# A nanobody against a thioredoxin domain-containing protein from Panicoideae

A phenylalanine in a short helix near the C-terminus was the most distinctive residue of the site on the target, a thioredoxin domain-containing protein from Panicoideae (the sequence may be a single domain of it). Nearby ran a β-strand bearing both valines and charged side chains. The binder was a 114-residue nanobody (VHH). All structures and binding outcomes here are computed predictions, with no measurements behind them.

Target sequence: MQVVAHFGASWCVTSLSMNYKFEELAQTHPEVLFLYVDVDDLQSVSSKYGVKAMPTFFLIKNKEVVRKMVGANPDELKKLVDSSTDPFETQ

Starting nanobody: QVQLVESGGGLVQAEGSLRLSCLVSGDVDSLVNAGWYRQAPGKQREFVARINLDGTTRYADSVRGRFTISKDNSKKTLYLQMGSLQPEDTAVYYCRLNYTEPYWGQGTQVTVSS

The two are predicted to dock like this:
Amino acid sequence: MQVVAHFGASWCVTSLSMNYKFEELAQTHPEVLFLYVDVDDLQSVSSKYGVKAMPTFFLIKNKEVVRKMVGANPDELKKLVDSSTDPFETQ
Amino acid sequence: QVQLVESGGGLVQAEGSLRLSCLVSGDVDSLVNAGWYRQAPGKQREFVARINLDGTTRYADSVRGRFTISKDNSKKTLYLQMGSLQPEDTAVYYCRLNYTEPYWGQGTQVTVSS
């Protein structure tokens, strides 16, 4: 199971600016669960993942964080979600 | 531009030790999913060790108990402490970082003589 998690906040303009791309990628990747984590509402989760800047995105496979992105770049978010075939990622 | 540069390889006698380092440079704030792989002549590249975001580690069976992976996020450096080295550990060792996408170093040669 694959998850893409967006750590953001409703007051963070750069986090909000990524919503359209996050939703677009969710539509084109139905096998991936896309989750939003509000860092103010879920502070313990944000601390566990070491989130220090917003937005932060993680790709999670089988409960392991395998990729990370910090910042509001739609092309980089697409790269994070569009994993190249990589036999080493989950070994 | 993310770059990974391995160092610490060399020639060592059997039962000896080496410590490999991988310096990560570029726009990366943490070592999320980082590991070591190796490739001996005529063989496919194989997994050696990985350290996850939370610090948990995994090892190939062939190196468990002899090798220790670690990282220093403040120095953006990944390490592999190799002990009890044997000739079959001879290989080019590559560090790998999985950030927005996977990145590989160019490798460092480890040669273990009998």

Numbering is sequential along each chain and follows no antibody scheme. In the starting model, the binder's Tyr37, Arg45, Arg96 and Trp104 gathered around that phenylalanine, target Phe88. The binder's CDR3 paired backbone to backbone with target Lys68 in the strand, while CDR1 lay against target Val65 to Lys68. Salt bridges joined binder Asp29, Arg50, Arg96 and Glu101 to target Lys68, Glu64, Asp86 and Lys79, respectively.

A script chose the substitutions, all in the binder. Each was made on the running best, initially the starting design, and compared with it.

## p.Thr100Ser

For the binder carrying p.Thr100Ser, the predicted association with the target was on par with the running best. In CDR3, Thr100 had hydrogen-bonded to target Arg67 and Lys68 and rested against Glu76. Serine, which keeps the hydroxyl but lacks the methyl group, retained the backbone pairing with Lys68 and formed a hydrogen bond to Glu76 in place of the other contacts. The exchange appeared even, and threonine stayed.

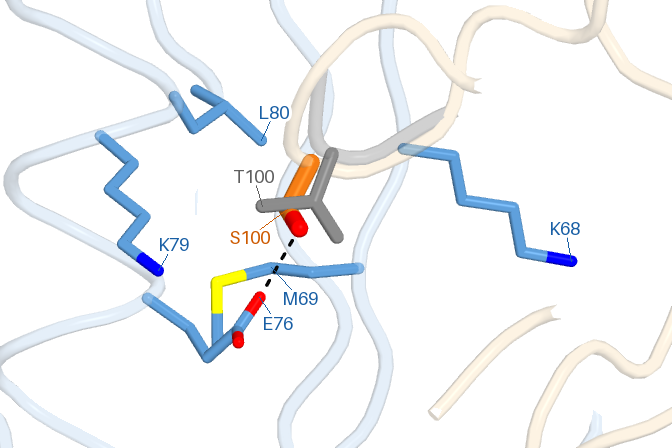
The p.Thr100Ser site, with the old side chain in gray, the new one in orange, and target Lys68, Met69, Glu76, Lys79 and Leu80 in blue. In every panel, a dashed line is a polar contact in that particular model; a bond that most other predictions lack is treated as absent in the text.

## p.Tyr99Ser

With p.Tyr99Ser in place, predicted binding stayed level. Tyr99, also in CDR3, had lain against target Lys68 and paired with its backbone. Serine made no lasting contact, and the salt bridge from binder Asp29 to Lys68 disappeared too. The contacts did not explain why these losses cost so little. Tyrosine was retained.

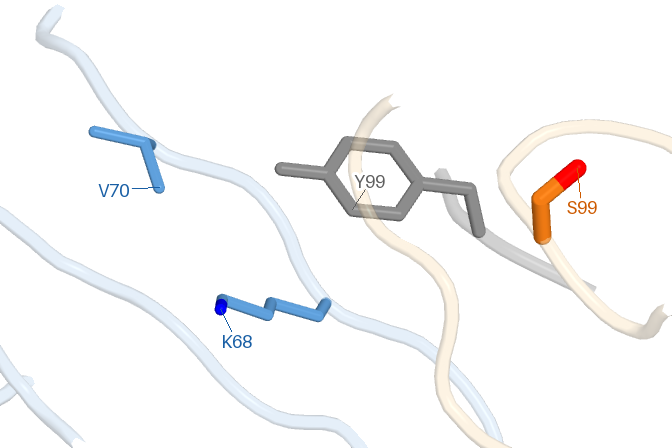
The p.Tyr99Ser substitution beside target Lys68 and Val70.

## p.Ser30Asp

Predicted affinity for the p.Ser30Asp variant went up. Ser30 in CDR1 had hydrogen-bonded to target Lys68, whereas aspartate only grazed it, so no new direct bond accounted for the gain. A second negative charge beside binder Asp29 may have attracted the lysine from a distance. This variant became the running best.

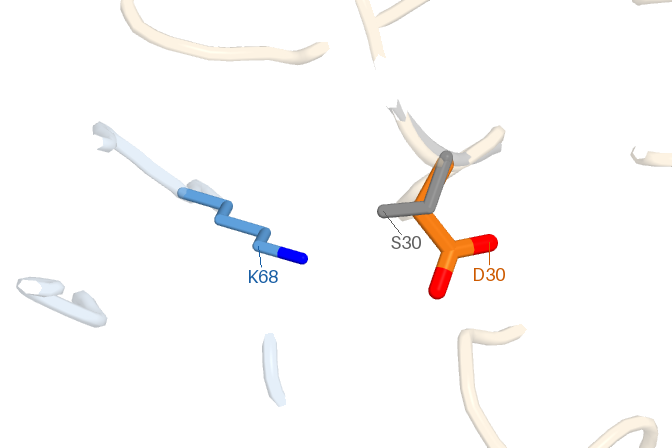
The p.Ser30Asp substitution beside target Lys68.

## p.Asn98Met

With p.Asn98Met, modelled binding went down. Asn98 in CDR3 had hydrogen-bonded to the backbone of target Val66 and to Glu89, while lying against Arg67 and Glu89. Methionine preserved the packing but had no amide to make those bonds. Binder residues 99 and 100 also lost their backbone pairing with target Lys68, which suggested that the longer side chain had displaced the loop. Asparagine stayed.

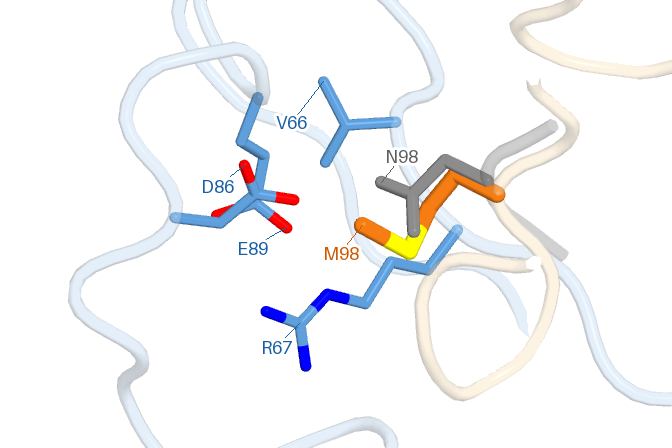
The p.Asn98Met substitution among target Val66, Arg67, Asp86 and Glu89.

## p.Pro102Glu

The p.Pro102Glu variant was predicted to lose affinity for the target. Pro102 in CDR3 had only brushed target Asp86. Glutamate brought a negative charge close to that carboxylate, and binder Thr100 lost its contact with target Leu80. Repulsion was a plausible contributor, as was the loss of proline's restraint on the loop. The substitution was discarded.

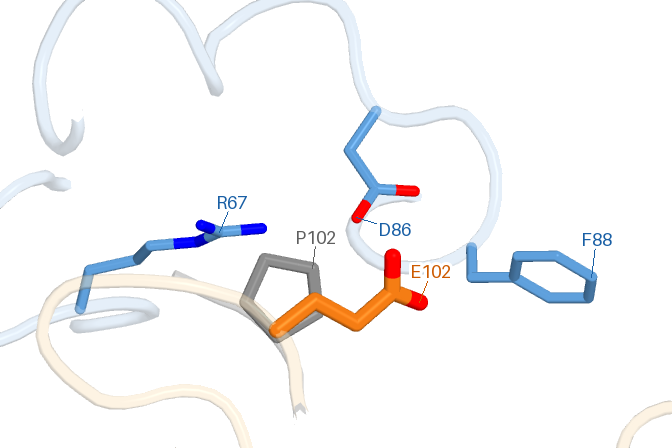
The p.Pro102Glu substitution near target Arg67, Asp86 and Phe88.

## p.Pro102Ile

For the binder carrying p.Pro102Ile, the computed association was comparable to that of the running best. Isoleucine reached further than proline and settled against target Arg67 and Asp86 without adding a charge. Binder CDR2 gained some contacts, but Tyr37 and Arg96 lost theirs with target Phe88. The ring of proline was thus not indispensable, though the extra packing brought no net benefit, and proline stayed.

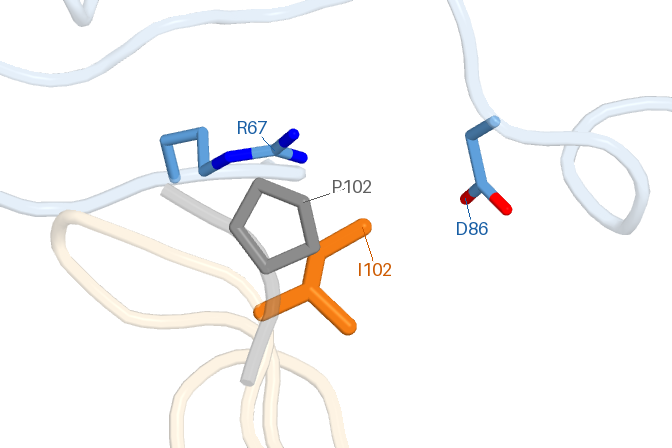
The p.Pro102Ile substitution near target Arg67 and Asp86.

## p.Pro102His

With p.Pro102His in place, predicted binding fell sharply. The complex could not be modelled with confidence, so no new contacts could be compared with proline's light touch on target Asp86. A polar aromatic ring may have suited this spot less well than an aliphatic side chain, but that remained conjecture. The variant was dropped.

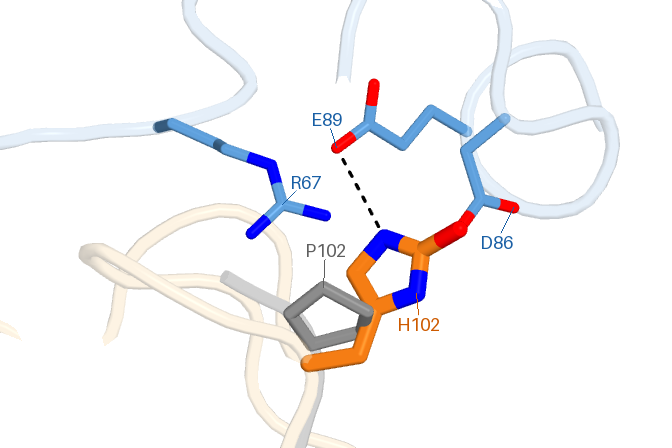
The p.Pro102His site near target Arg67, Asp86 and Glu89.

## p.Asn98Tyr

Predicted affinity for the p.Asn98Tyr variant went down. Tyrosine gave up asparagine's hydrogen bond to the backbone of target Val66, but packed against Arg67, Asp86 and Glu89 and bonded to Asp86 and the Glu89 backbone. As with methionine, however, binder residues 99 and 100 lost their backbone pairing with target Lys68. Both larger side chains seemed to be accommodated at the expense of that pairing, so Asn98 was kept.

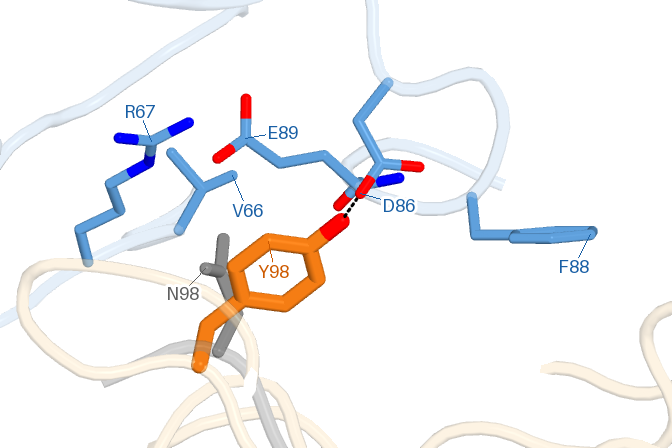
The p.Asn98Tyr substitution among target Val66, Arg67, Asp86, Phe88 and Glu89.

## p.Asn33Leu

With p.Asn33Leu, modelled binding went up by a large margin. Asn33 in CDR1 had rested against target Val66 alone. Leucine, similar in size but nonpolar, bridged Val66, Phe88 and Glu89, touching both the strand and the helix. Binder Phe47 and Arg50 also closed onto Phe88, with Arg50 bonding to its backbone.

Hydrogen bonds from binder Tyr37, Arg50 and Asn98 to the backbones of target Phe88, Gln91 and Val66, respectively, were lost. Burying hydrophobic surface around the phenylalanine apparently more than repaid them. The variant, now carrying p.Ser30Asp + p.Asn33Leu, became the running best.

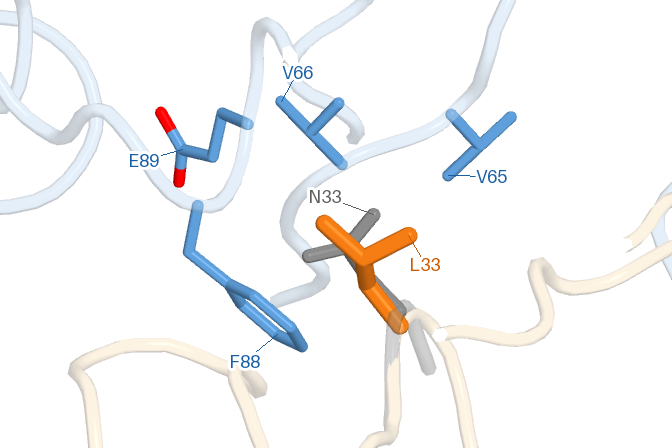
The p.Asn33Leu substitution among target Val65, Val66, Phe88 and Glu89.

## p.Tyr99Asp

The p.Tyr99Asp variant was predicted to lose much of its affinity. Aspartate kept the backbone pairing with target Lys68 but lost tyrosine's packing against it, and formed no salt bridge despite the complementary charge. Further away, binder Leu33, Phe47 and Arg50 all left target Phe88. Since serine had been tolerated here before Leu33 was introduced, tyrosine may have mattered chiefly in supporting the newer arrangement. It was retained.

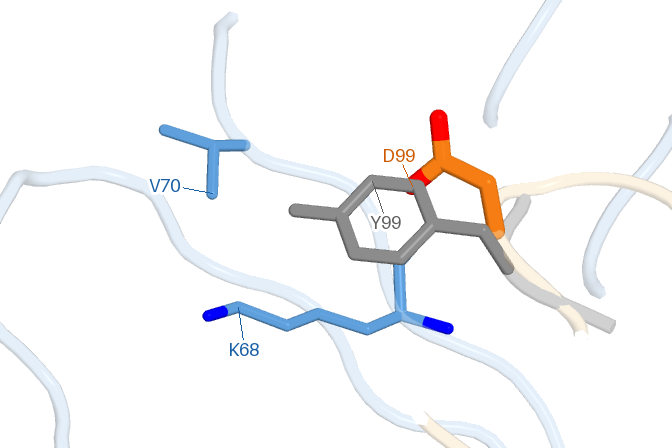
The p.Tyr99Asp substitution beside target Lys68 and Val70.

## p.Val32Ala

For the binder carrying p.Val32Ala, the predicted association was strongly disfavored relative to the running best. Val32 in CDR1 had sat on target Val65, Arg67 and Lys68, whereas alanine was too short to hold any steady contact. Binder Asp29 lost its salt bridge to Lys68, and Leu33 shifted from target Phe88 and Glu89 toward Arg67. The branched valine probably seated CDR1 on the strand, and it stayed.

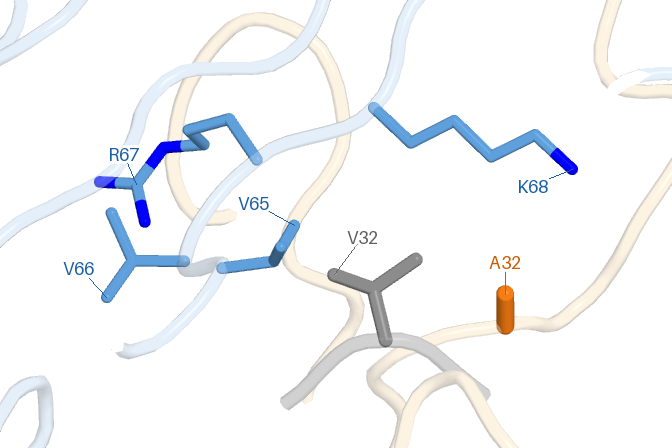
The p.Val32Ala substitution against target Val65, Val66, Arg67 and Lys68.

## p.Tyr99Trp

With p.Tyr99Trp in place, computed binding fell steeply. The larger ring kept tyrosine's contacts with target Lys68 and extended to Met69 and Val70. Yet binder Leu33 and Tyr37 came away from target Phe88, and binder Arg96 moved close to the like-charged target Arg67. A better local fit seemed to have disturbed the wider interface, and the variant was set aside.

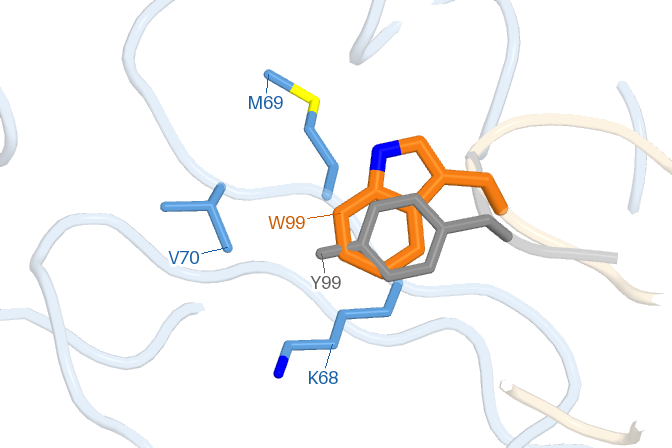
The p.Tyr99Trp substitution beside target Lys68, Met69 and Val70.

## p.Leu33Ser

Predicted affinity for the p.Leu33Ser variant went down markedly. Serine touched target Val66 but, unlike leucine, reached neither Phe88 nor Glu89. Binder Phe47 and Arg50 withdrew from Phe88, and the earlier hydrogen bonds of Tyr37 and Arg50 returned. The interface thus resembled the one seen with asparagine, supporting the inference that position 33 needed nonpolar bulk. Leucine was kept.

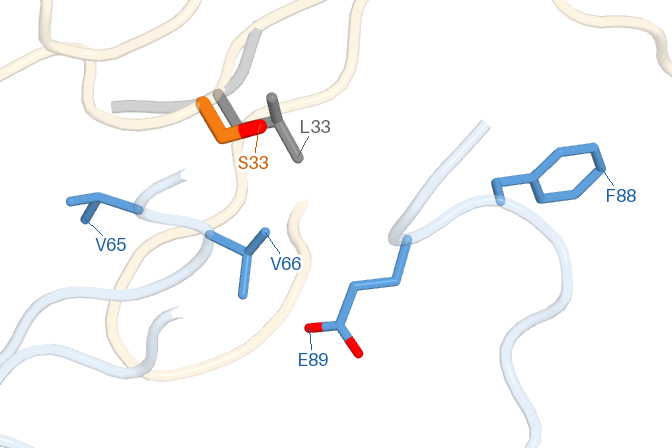
The p.Leu33Ser substitution among target Val65, Val66, Phe88 and Glu89.

## p.Asp30Ser

With p.Asp30Ser, modelled binding stayed put. In the running best, Asp30 had by now formed a salt bridge with target Lys68, which the restored serine scarcely touched. The earlier advantage of aspartate was therefore not evident alongside Leu33, perhaps because binder Asp29 already paired with the lysine and the hydrophobic contacts now counted for more. Aspartate remained, since reverting brought no gain.

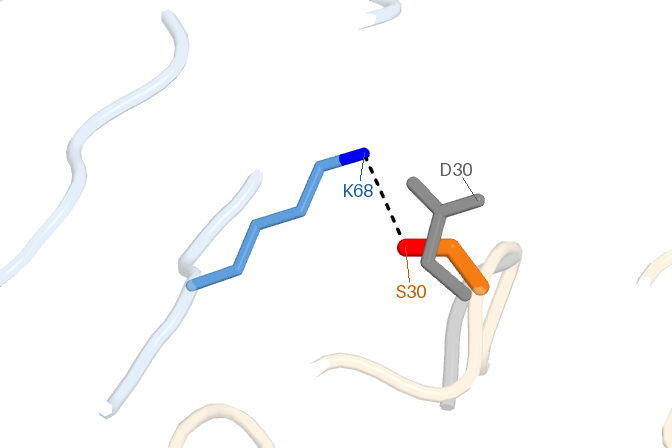
The p.Asp30Ser substitution beside target Lys68.

## p.Tyr99Leu

The p.Tyr99Leu variant was predicted to lose affinity heavily. Leucine made only glancing contact with target Arg67 and Lys68 and lacked tyrosine's backbone pairing. Binder Leu33, Phe47 and Arg50 again parted from target Phe88. Acidic, larger aromatic and aliphatic replacements had all disturbed the Leu33 contact, suggesting that it depended on the particular fit of Tyr99, which was retained.

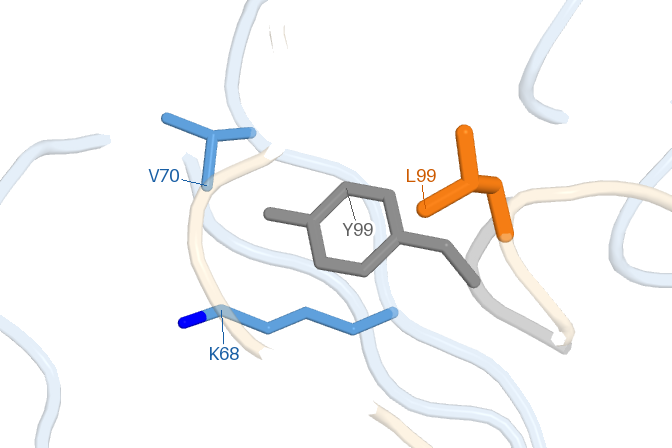
The p.Tyr99Leu substitution beside target Lys68 and Val70.

## p.Pro102Arg

For the binder carrying p.Pro102Arg, the predicted association was much less favorable than for the running best. Where proline had skimmed target Arg67 and Asp86, arginine formed a salt bridge with Asp86 and lay against Phe88. Binder Leu33 and Tyr37 lost their packing on that ring, possibly displaced by the long side chain. Neither sign of charge had helped at position 102, and proline stayed.

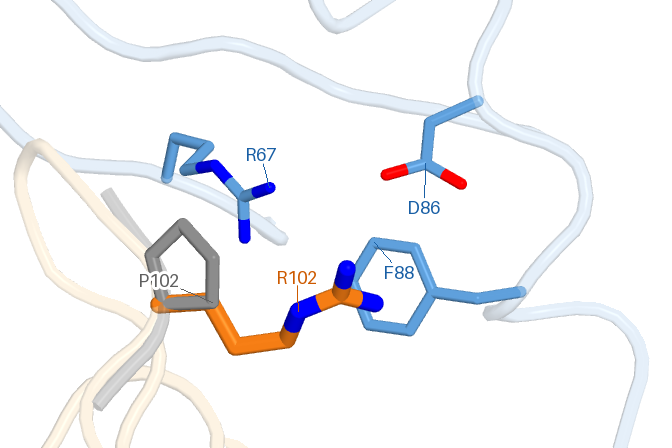
The p.Pro102Arg substitution near target Arg67, Asp86 and Phe88.

## p.Gly35Ser

With p.Gly35Ser in place, predicted binding fell substantially. Gly35, at the end of CDR1, had been in faint contact with target Phe88. Serine made no persistent contact, and binder Leu33 and Phe47 lost their hold on the ring. Glycine's lack of a side chain may have left the room that the phenylalanine needed. The substitution was not kept.

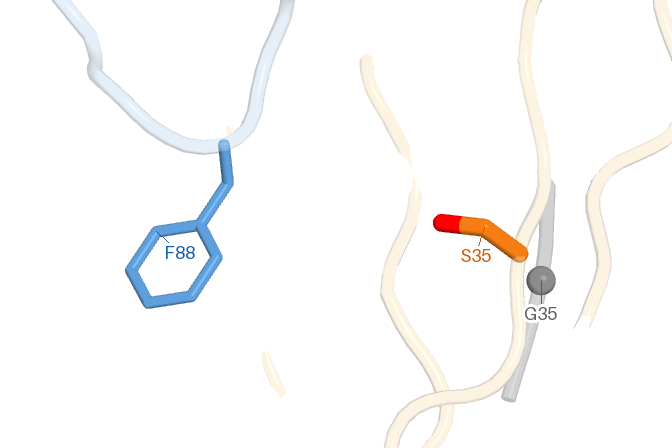
The p.Gly35Ser substitution near target Phe88.

## The resulting design

The best design overall carried p.Ser30Asp + p.Asn33Leu. Its predicted binding was far better than that of the starting nanobody, and its interface was modelled with confidence.

Final nanobody: QVQLVESGGGLVQAEGSLRLSCLVSGDVDDLVLAGWYRQAPGKQREFVARINLDGTTRYADSVRGRFTISKDNSKKTLYLQMGSLQPEDTAVYYCRLNYTEPYWGQGTQVTVSS

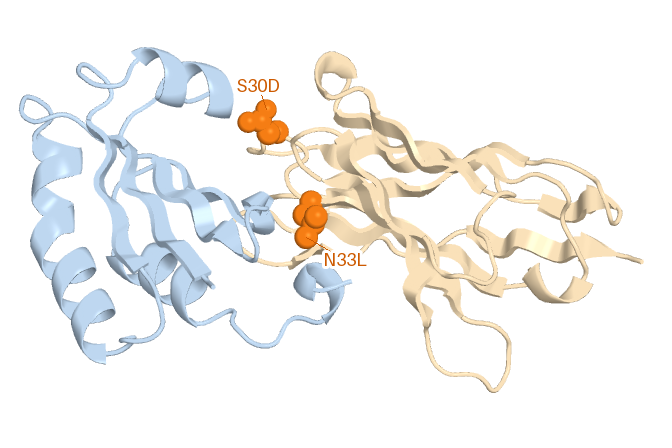
The whole final complex, with the target in pale blue, the binder in pale orange and the side chains that differ from the start as orange spheres.

## What the target favored in a binder

Above all, the predictions favored enclosing target Phe88. This called for a nonpolar side chain such as leucine at binder position 33, spanning target Val66 and Phe88, and for glycine rather than serine at 35. Binder Tyr37, Phe47, Arg50 and Arg96 lined the pocket, and the two arginines also paired with target Glu64 and Asp86, although none of these residues was varied.

Along the target strand, the predictions favored valine at binder position 32 and backbone pairing of residues 99 and 100 with target Lys68. Position 98 did best with the compact, polar asparagine, and position 99 with tyrosine once Leu33 was present. Threonine and serine served equally at 100. Aspartate at 30 suited the nearby lysine, but its advantage depended on context.

The predictions disfavored bulk at binder position 98, truncation at 32, small polar residues at 33, and charged residues or histidine at 102, where proline or isoleucine was tolerated. They also argued against judging a substitution by its own contacts: neither an added salt bridge nor broader packing compensated when Leu33 lost its place against target Phe88.